# Mutating an antibody Fv against a DUF6916 protein

The target was a DUF6916 domain-containing protein from Pseudomonadota.

Target sequence: MLDPALFSRQLTWADALRFVDQQVVVYVPAASGVAEIPLMVHSVTESPAAPGTHQFAISFQGPPNGPMAQGTYRLRHPELGDFAVFMTPMAQKADGFLYEACFSHVV

Starting Fv, numbered sequentially along each chain: VH: EVQLVESGAEVKKPGSSVKVSCKASGYTFDEYFHHWVRQAPGQGLEWMGGILPLFRLRYYAQKFQGRVTITADESTSTAYMELSSLRSEDTAVYYCARSSGEYSDALAVWGQGTTVTVSS VL: QSALTQPASVSGSLGQSVTISCTGTSSGGGYIFYVSWYQQHPGKAPNLMIYEDERPSGVSNRFSGSKSGNTASLTISGLQAEDEADYYCSSYGPGFRIVFGGGTKLTVL

Co-folded model of the target and the binder:
């Protein structure tokens, strides 16, 4: 389960820009404890939003085994540390699965 | 027991707004997605949006972006959906639903529905 | 692009089996990953029957779900009168935007 301290940490747009060209690790419950799933950041995109709101998405390419089920996971960024991130599988590609994390913050 | 109780029926004029409440009981409110789904008379189900209070996550159907606001009050375990600029085609039953414990898009528990009638 | 496509109606005789299809299309590269099925009787809220191939507690084992490519199927075996209802599939796309199929009216003959 997720560390309670992660519940209060928001992944901001400034943080999201630091994901470009990075590899991250997601921690997934498994029969033997916790599996580490490496993900390569595929895109970081800004979306149209209601006034006073900032929306953006990070997509990730993961390995061919899977998919990782949709849910909230502990994600480790190599420089920024850990976040709780809600992720959904979006596509199956020849080399693995594509996932998306979407954020909507009041600015 | 797990329960979702919605606010009572509403009759609205075009151009006004409606805010439907969904009072949750029997579980830890902020740990689950709460979704809003509407159904016009004789029509199918239409997802409007959802909220996961614990992480302050909000998601909206593209059709309703800009007209719908989904909020939650953790102190009262109540989710809200507000739809603005009402039109006659917004006449529908509005359901709230809670996710399952395992899957955020599995709508496992449903409120009784709130009838909103928009008439000129 | 378009949402989930279901047949408008299907029918089956008491004791027989029926299958309801749900076909999705990806817009911008997504496809159906997790599909759920809901049963709705007239005047009542929908009820979750199947998530992927899993049945929630209390749902009859006469209901089963499967998926191949971008088509999910709900199969109801041993049809009973009470199975007469509307059935909706649901999935999600980019932005965690949930979508329902148009619904299928099941008539039990």
């Amino acid at each position: 389960m997720l560390d309670p301290a992660l519940f209060s940490r928001q992944l901001t747009w400034a943080d999201a820009l630091r994901f470009v060209d990075q590899q991250v690790v997601v921690y997934v419950p498994a029969a033997s404890g916790v599996a580490e799933i490496p993900l390569m950041v595929h895109s970081v995109t800004e979306s149209p939003a209601a006034p006073g709101t900032h929306q953006f998405a990070i997509s990730f390419q993961g390995p061919p085994n899977g998919p990782m089920a949709q849910g909230t996971y502990r994600l480790r960024h190599p420089e920024l540390g850990d976040f709780a991130v809600f992720m959904t599988p979006m596509a199956q590609k020849a080399d693995g699965f594509l996932y998306e994390a979407c954020f909507s913050h009041v600015v | 027991e797990v329960q979702l109780v919605e606010s009572g029926a509403e009759v609205k004029k075009p151009g006004s707004s409606v805010k439907v409440s969904c009072k949750a009981s029997g579980y830890t409110f902020d740990e689950y997605f709460h979704h809003w789904v509407r159904q016009a008379p004789g029509q199918g189900l239409e997802w409007m949006g959802g909220i996961l209070p614990l992480f302050r996550l909000r998601y909206y159907a593209q059709k309703f972006q800009g007209r719908v606001t989904i909020t939650a009050d953790e102190s009262t375990s109540t989710a809200y959906m507000e739809l603005s600029s009402l039109r006659s085609e917004d006449t529908a039953v509005y359901y709230c639903a809670r996710s399952s414990g395992e899957y955020s898009d599995a709508l496992a528990v449903w409120g009784q529905g709130t009838t909103v009638t928009v008439s000129s | 692009q378009s949402a989930l496509t279901q047949p408008a109606s299907v029918s089956g005789s008491l004791g027989q089996s029926v299958t309801i299809s749900c076909t999705g299309t990806s817009s911008g590269g997504g496809y159906i990953f997790y599909v759920s099925w809901y049963q709705q009787h007239p005047g009542k809220a929908p009820n979750l029957m199947i998530y992927e191939d899993e049945r929630p507690s209390g749902v009859s084992n006469r209901f089963s779900g499967s998926k191949s490519g971008n088509t999910a199927s709900l199969t109801i075996s041993g049809l009973q009168a009470e199975d007469e209802a509307d059935y909706y599939c649901s999935s999600y796309g980019p932005g965690f935007r949930i979508v329902f199929g148009g619904g299928t009216k099941l008539t039990v003959l």

The structures and binding effects described here all came from computational prediction, and none was measured.

## CDR-H3 and the neighbouring loops

The first mutant, heavy E102D, showed a predicted loss in affinity. Heavy E102 sat in CDR-H3 with no persistent target contact, yet shortening it by a methylene left the complex without a reliable model. The contacts did not explain this, and the starting design remained the parent.

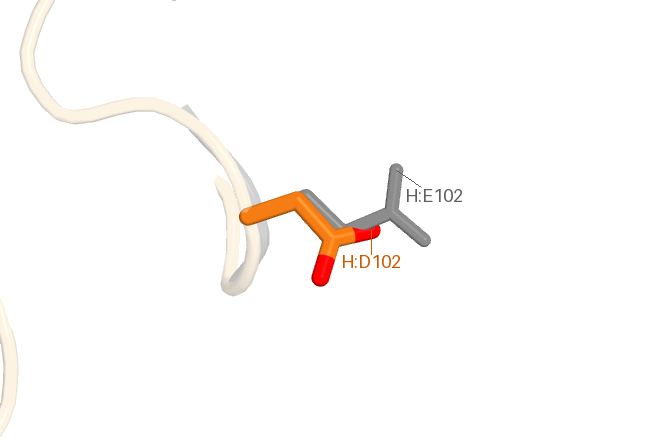
Heavy E102D overlaid on the parent's pose, with the old side chain gray and the new one orange; target residues, blue in close-ups, were too distant to draw. The close-ups each come from a single predicted structure, whose polar contacts are dashed; some don't hold up in repeat predictions, and the text doesn't count them.

Heavy L52I was paired with light G93S, and computed binding was impaired. Heavy L52 in CDR-H2 had only grazed target T72, as light G93 in CDR-L3 had grazed target M90. The mutant could not be placed with confidence. Beta branching or the loss of glycine's flexibility may have disturbed a loop, but neither was tested alone.

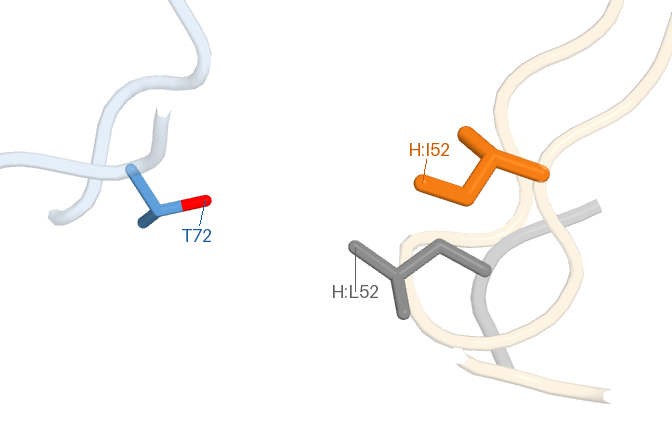
Heavy L52I beside target T72.

With heavy F33A and light Y92L, predicted binding worsened. Heavy F33 in CDR-H1 had rested on target F86, while light Y92 lay against target Q70 and T88 and hydrogen-bonded to the backbone of target P89. The mutant's geometry was uncertain, but alanine would offer little packing surface, and leucine has no hydroxyl to make that bond.

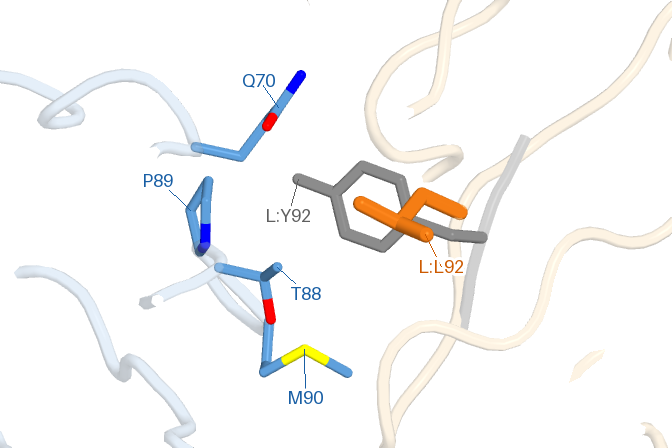
Light Y92L overlaid on the parent's pose, with target Q70, T88, P89 and M90.

For the mutant carrying heavy L54V and light G30A, modelled association was disfavored relative to the parent. Heavy L54 had leaned on target F7, and light G30 in CDR-L1 had brushed target M90. No dependable binding mode emerged. The shorter valine may have reached target F7 poorly, although the alanine could also have been responsible.

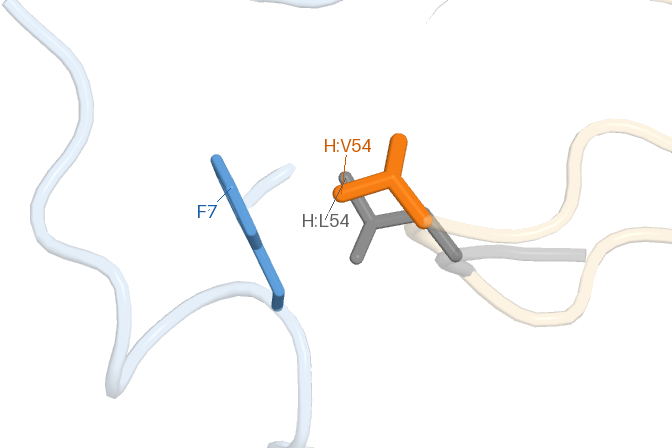
Heavy L54V beside target F7.

Following light G30E alone, the Fv was predicted to bind more tightly, and this mutant became the parent. Where glycine had skimmed target M90, glutamate found no lasting partner, but light Y92 now settled against that methionine. The benefit was therefore possibly indirect, through a shift in how the light-chain loops sat.

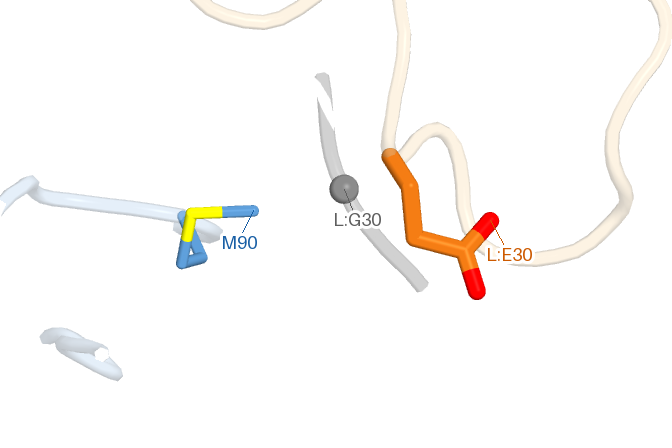
Light G30E near target M90.

## Around target Q70 and the light-chain contacts

Against the new parent, the combination of heavy Y103L, heavy S104R and light Y92M was expected to be much the weaker binder. Heavy Y103 had only marginal contact with target Q70, whereas heavy S104 hydrogen-bonded to it through both backbone and side chain and lay against target F86. Light Y92 had covered target T88 and M90 while bonding to the backbone of target P89. With no trustworthy mutant structure, the loss could not be apportioned.

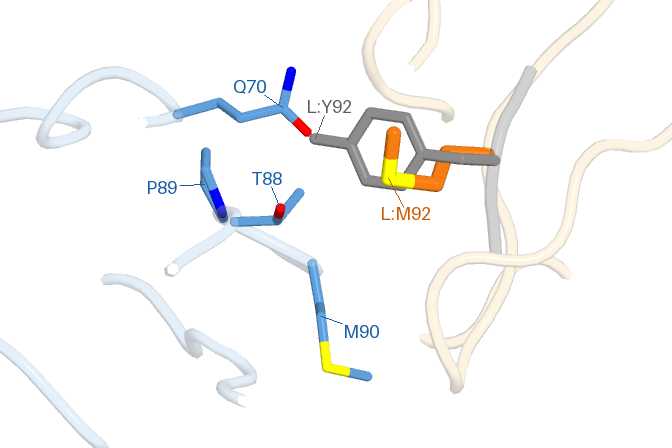
Light Y92M among target Q70, T88, P89 and M90.

Heavy S104L on its own gave a large loss in computed affinity. Leucine removed the hydroxyl that had bonded to target Q70 and added bulk beside target F86, and the Fv no longer docked convincingly. In this parent, the loop apparently depended on serine's hydrogen bond, its small size, or both.

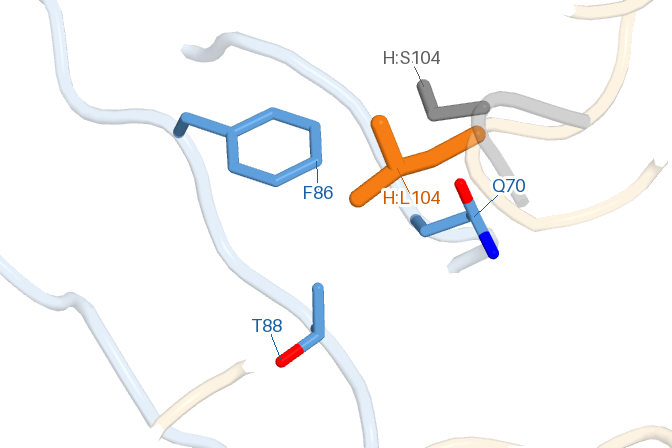
Heavy S104L overlaid on the parent's pose, with target Q70, F86 and T88.

Light F33I came together with light G95P, and severe impairment followed in the prediction. Light F33 had spread across target P89, M90, A91, Q92 and F97, and the backbone of light G95 had hydrogen-bonded to target E100. The mutant's placement was unresolved. Either mutation was a plausible cause, since isoleucine lacks the broad aromatic face and proline has no amide hydrogen to donate.

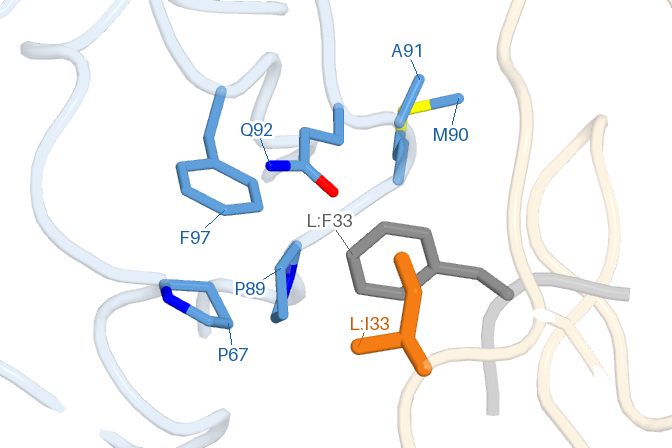
Light F33I with target P67, P89, M90, A91, Q92 and F97.

With heavy D105E, modelled binding worsened sharply. The aspartate had hydrogen-bonded to target Q70, and the glutamate mutant yielded no credible complex. Because the charge was unchanged, this suggested that the reach and orientation of the carboxylate mattered.

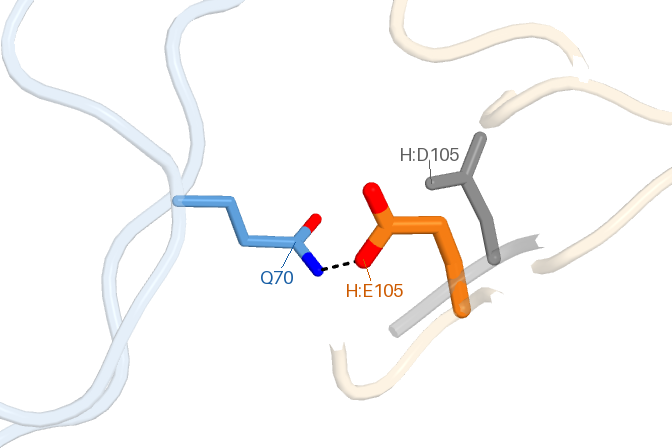
Heavy D105E beside target Q70.

For heavy G101L, heavy E102D and light G28D together, predicted association was favored over the parent, and all three were carried forward. None of the old residues had held a stable target contact, and of the new ones only heavy D102 grazed target Q70.

The larger changes lay elsewhere. Light E30 gained a backbone-to-backbone hydrogen bond with target Q92, and light I32 met target P67 and P89. Meanwhile light F33 left target P89, and heavy L57 and Y59 left target F86. The interface seemed to have resettled, with no single mutation identifiable as the cause. Heavy E102D, unfavorable alone in the starting design, was at least tolerated here.

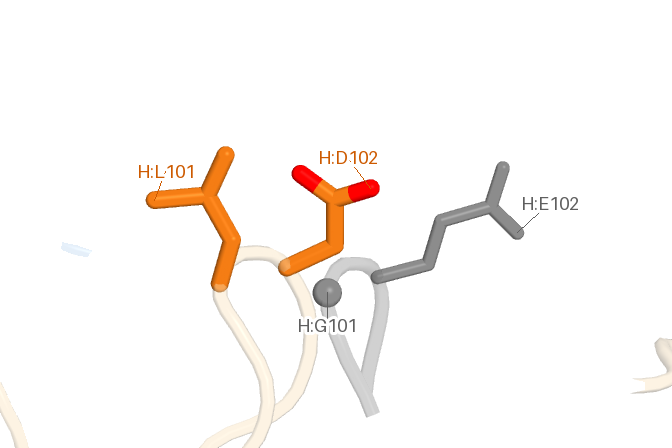
Heavy E102D and G101L, with no target residue near enough to draw.

## The surface around target F7 and F86

Heavy F55Y was predicted to be about as good a binder as the parent and was not retained. Tyrosine kept phenylalanine's contacts with target F7, T72 and A84 and also reached target L2. This largely nonpolar patch seemed to accommodate the hydroxyl without rewarding it.

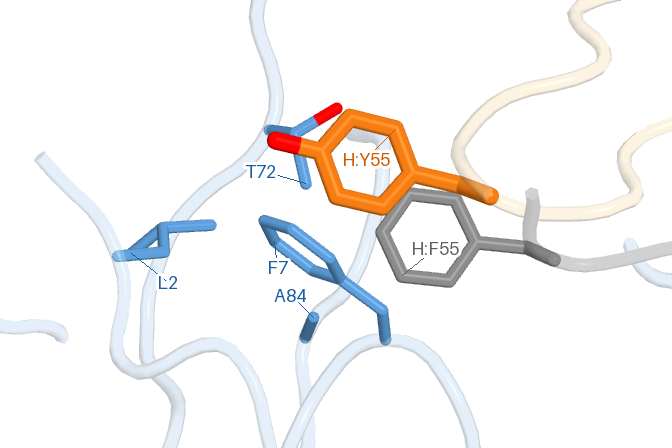
Heavy F55Y with target L2, F7, T72 and A84.

Heavy S104P brought a steep drop in predicted affinity. In this parent, serine lay against target F86 and bonded to target Q70 through its backbone. The mutant could not be positioned reliably, but proline removes the amide hydrogen and restricts the backbone, either of which could have broken that bond.

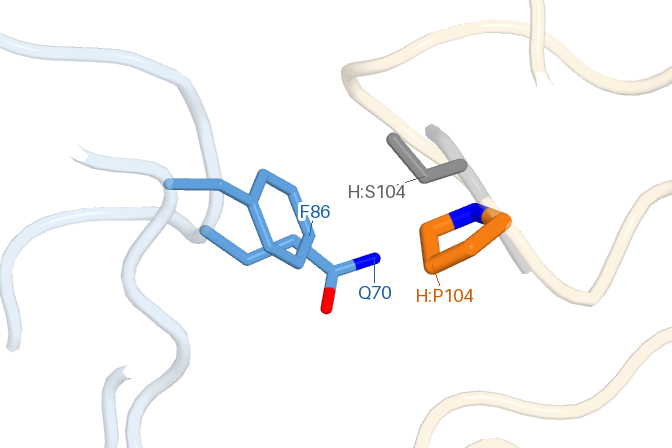
Heavy S104P beside target Q70 and F86.

Heavy F33A was then made alone, and computed binding was badly impaired. The phenylalanine had stacked against target F86, and trimming it to a methyl left no well-defined complex. The ring evidently mattered in this parent, perhaps through that contact or by supporting the neighbouring loops.

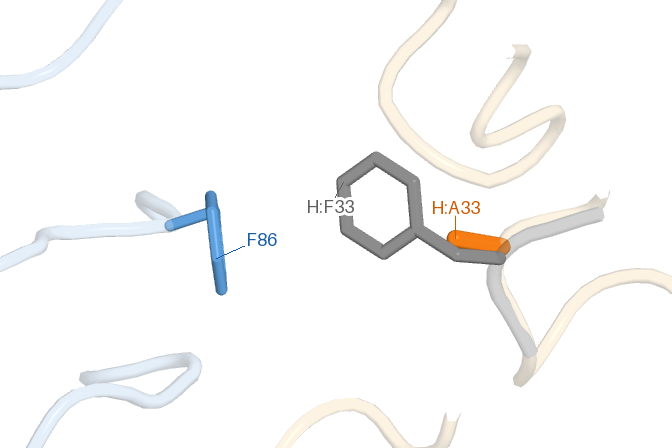
Heavy F33A overlaid on the parent's pose, beside target F86.

## CDR-H2 and the target's strands

With heavy R58I and Y59L, predicted binding improved, and the pair entered the parent. Heavy R58 had only skimmed target Q55, S104 and V106, whereas isoleucine made a backbone hydrogen bond to target S104. Heavy Y59 gave up its packing and its hydrogen bond at target C102, leaving leucine in light contact with target Q55 and C102. Heavy F55 also gained target V85. The smaller side chains may have let the CDR-H2 backbone approach the target strand, although their contributions were not separated.

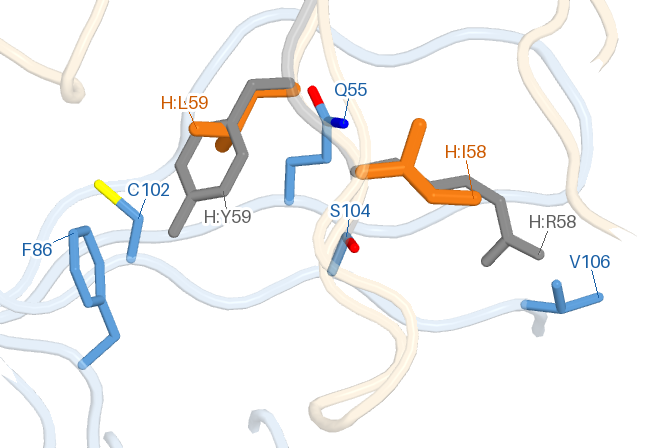
Heavy R58I and Y59L with target Q55, F86, C102, S104 and V106.

For heavy F55L combined with heavy S104L, modelled association was favored over the parent, and both were kept. Heavy L55 retained target F7, T72 and A84 and exchanged target V85 for F86. Heavy L104 preserved serine's backbone bond to target Q70 and its contact with target F86. Elsewhere, heavy R56 bonded to the backbone of target F7, heavy Y60 met target T53, and heavy F33 lost target F86.

Heavy S104L had been very costly alone in an earlier parent. By now, however, serine's side-chain bond to target Q70 had already gone, so there may have been less to lose. The accompanying heavy F55L could also have helped accommodate it.

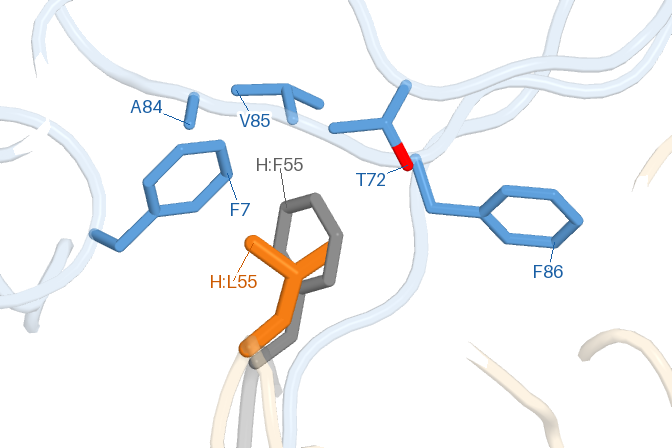
Heavy F55L with target F7, T72, A84, V85 and F86.

Following heavy P53L and L59Y, the Fv was expected to bind far less tightly, and the parent stood. Heavy position 53 had no steady target contact with either side chain. The restored tyrosine traded leucine's contact with target Q55 for packing on target C102 and S104 and a bond to the backbone of target C102. Light F96 moved from target F86 to C102, heavy Y60 lost target T53, and heavy D105 lost its bond to target Q70. Removing proline may have reshaped CDR-H2, or tyrosine may have displaced the Fv, so that local gains came at a wider cost.

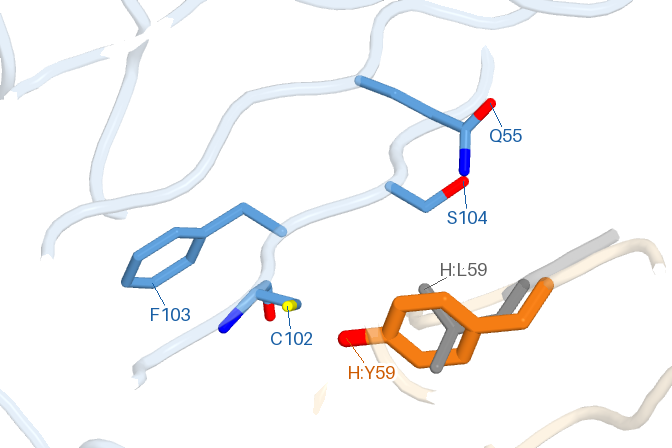
Heavy L59Y with target Q55, C102, F103 and S104.

## The interface as a whole

The best design carried heavy F55L, R58I, Y59L, G101L, E102D and S104L, with light G28D and G30E. It was predicted to bind far better than the starting Fv, and its interface was modelled with confidence.

Final sequence: VH: EVQLVESGAEVKKPGSSVKVSCKASGYTFDEYFHHWVRQAPGQGLEWMGGILPLLRLILYAQKFQGRVTITADESTSTAYMELSSLRSEDTAVYYCARSSLDYLDALAVWGQGTTVTVSS VL: QSALTQPASVSGSLGQSVTISCTGTSSDGEYIFYVSWYQQHPGKAPNLMIYEDERPSGVSNRFSGSKSGNTASLTISGLQAEDEADYYCSSYGPGFRIVFGGGTKLTVL

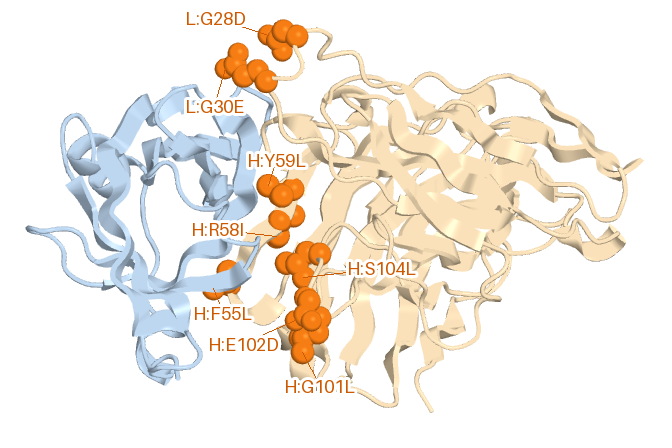
The whole final complex, with the target pale blue, the binder pale orange and side chains that differ from the start as orange spheres.

The predictions favored hydrophobic cover for target F7 and F86. Heavy L54 and L55 met the former, and heavy L55, L57 and L104 joined light F96 on the latter. Heavy position 55 accepted an aromatic ring or, alongside heavy S104L, leucine. Along target T88 to A91, the favored design used nonpolar and aromatic side chains at light I32, Y34, Y92 and P94, with light Y92 also bonding to the target backbone.

The preferred polar contacts relied largely on the binder's backbone: heavy I58 to target S104, heavy Y60 to target Q55, heavy L104 to target Q70, light E30 to target Q92, light I32 to target M90 and light G95 to target E100. Among side chains, heavy R56 bonded to the backbone of target F7 and S8, and the short aspartate at heavy 105 suited target Q70.

The models argued against proline at heavy 104, glutamate at heavy 105 and alanine at heavy 33. Less directly, since the evidence came from combined mutations, they favored keeping heavy P53 and L54 and light F33, Y92 and G95. These preferences could depend on the parent, as heavy E102D and S104L each lost alone yet ended up in the best predicted design.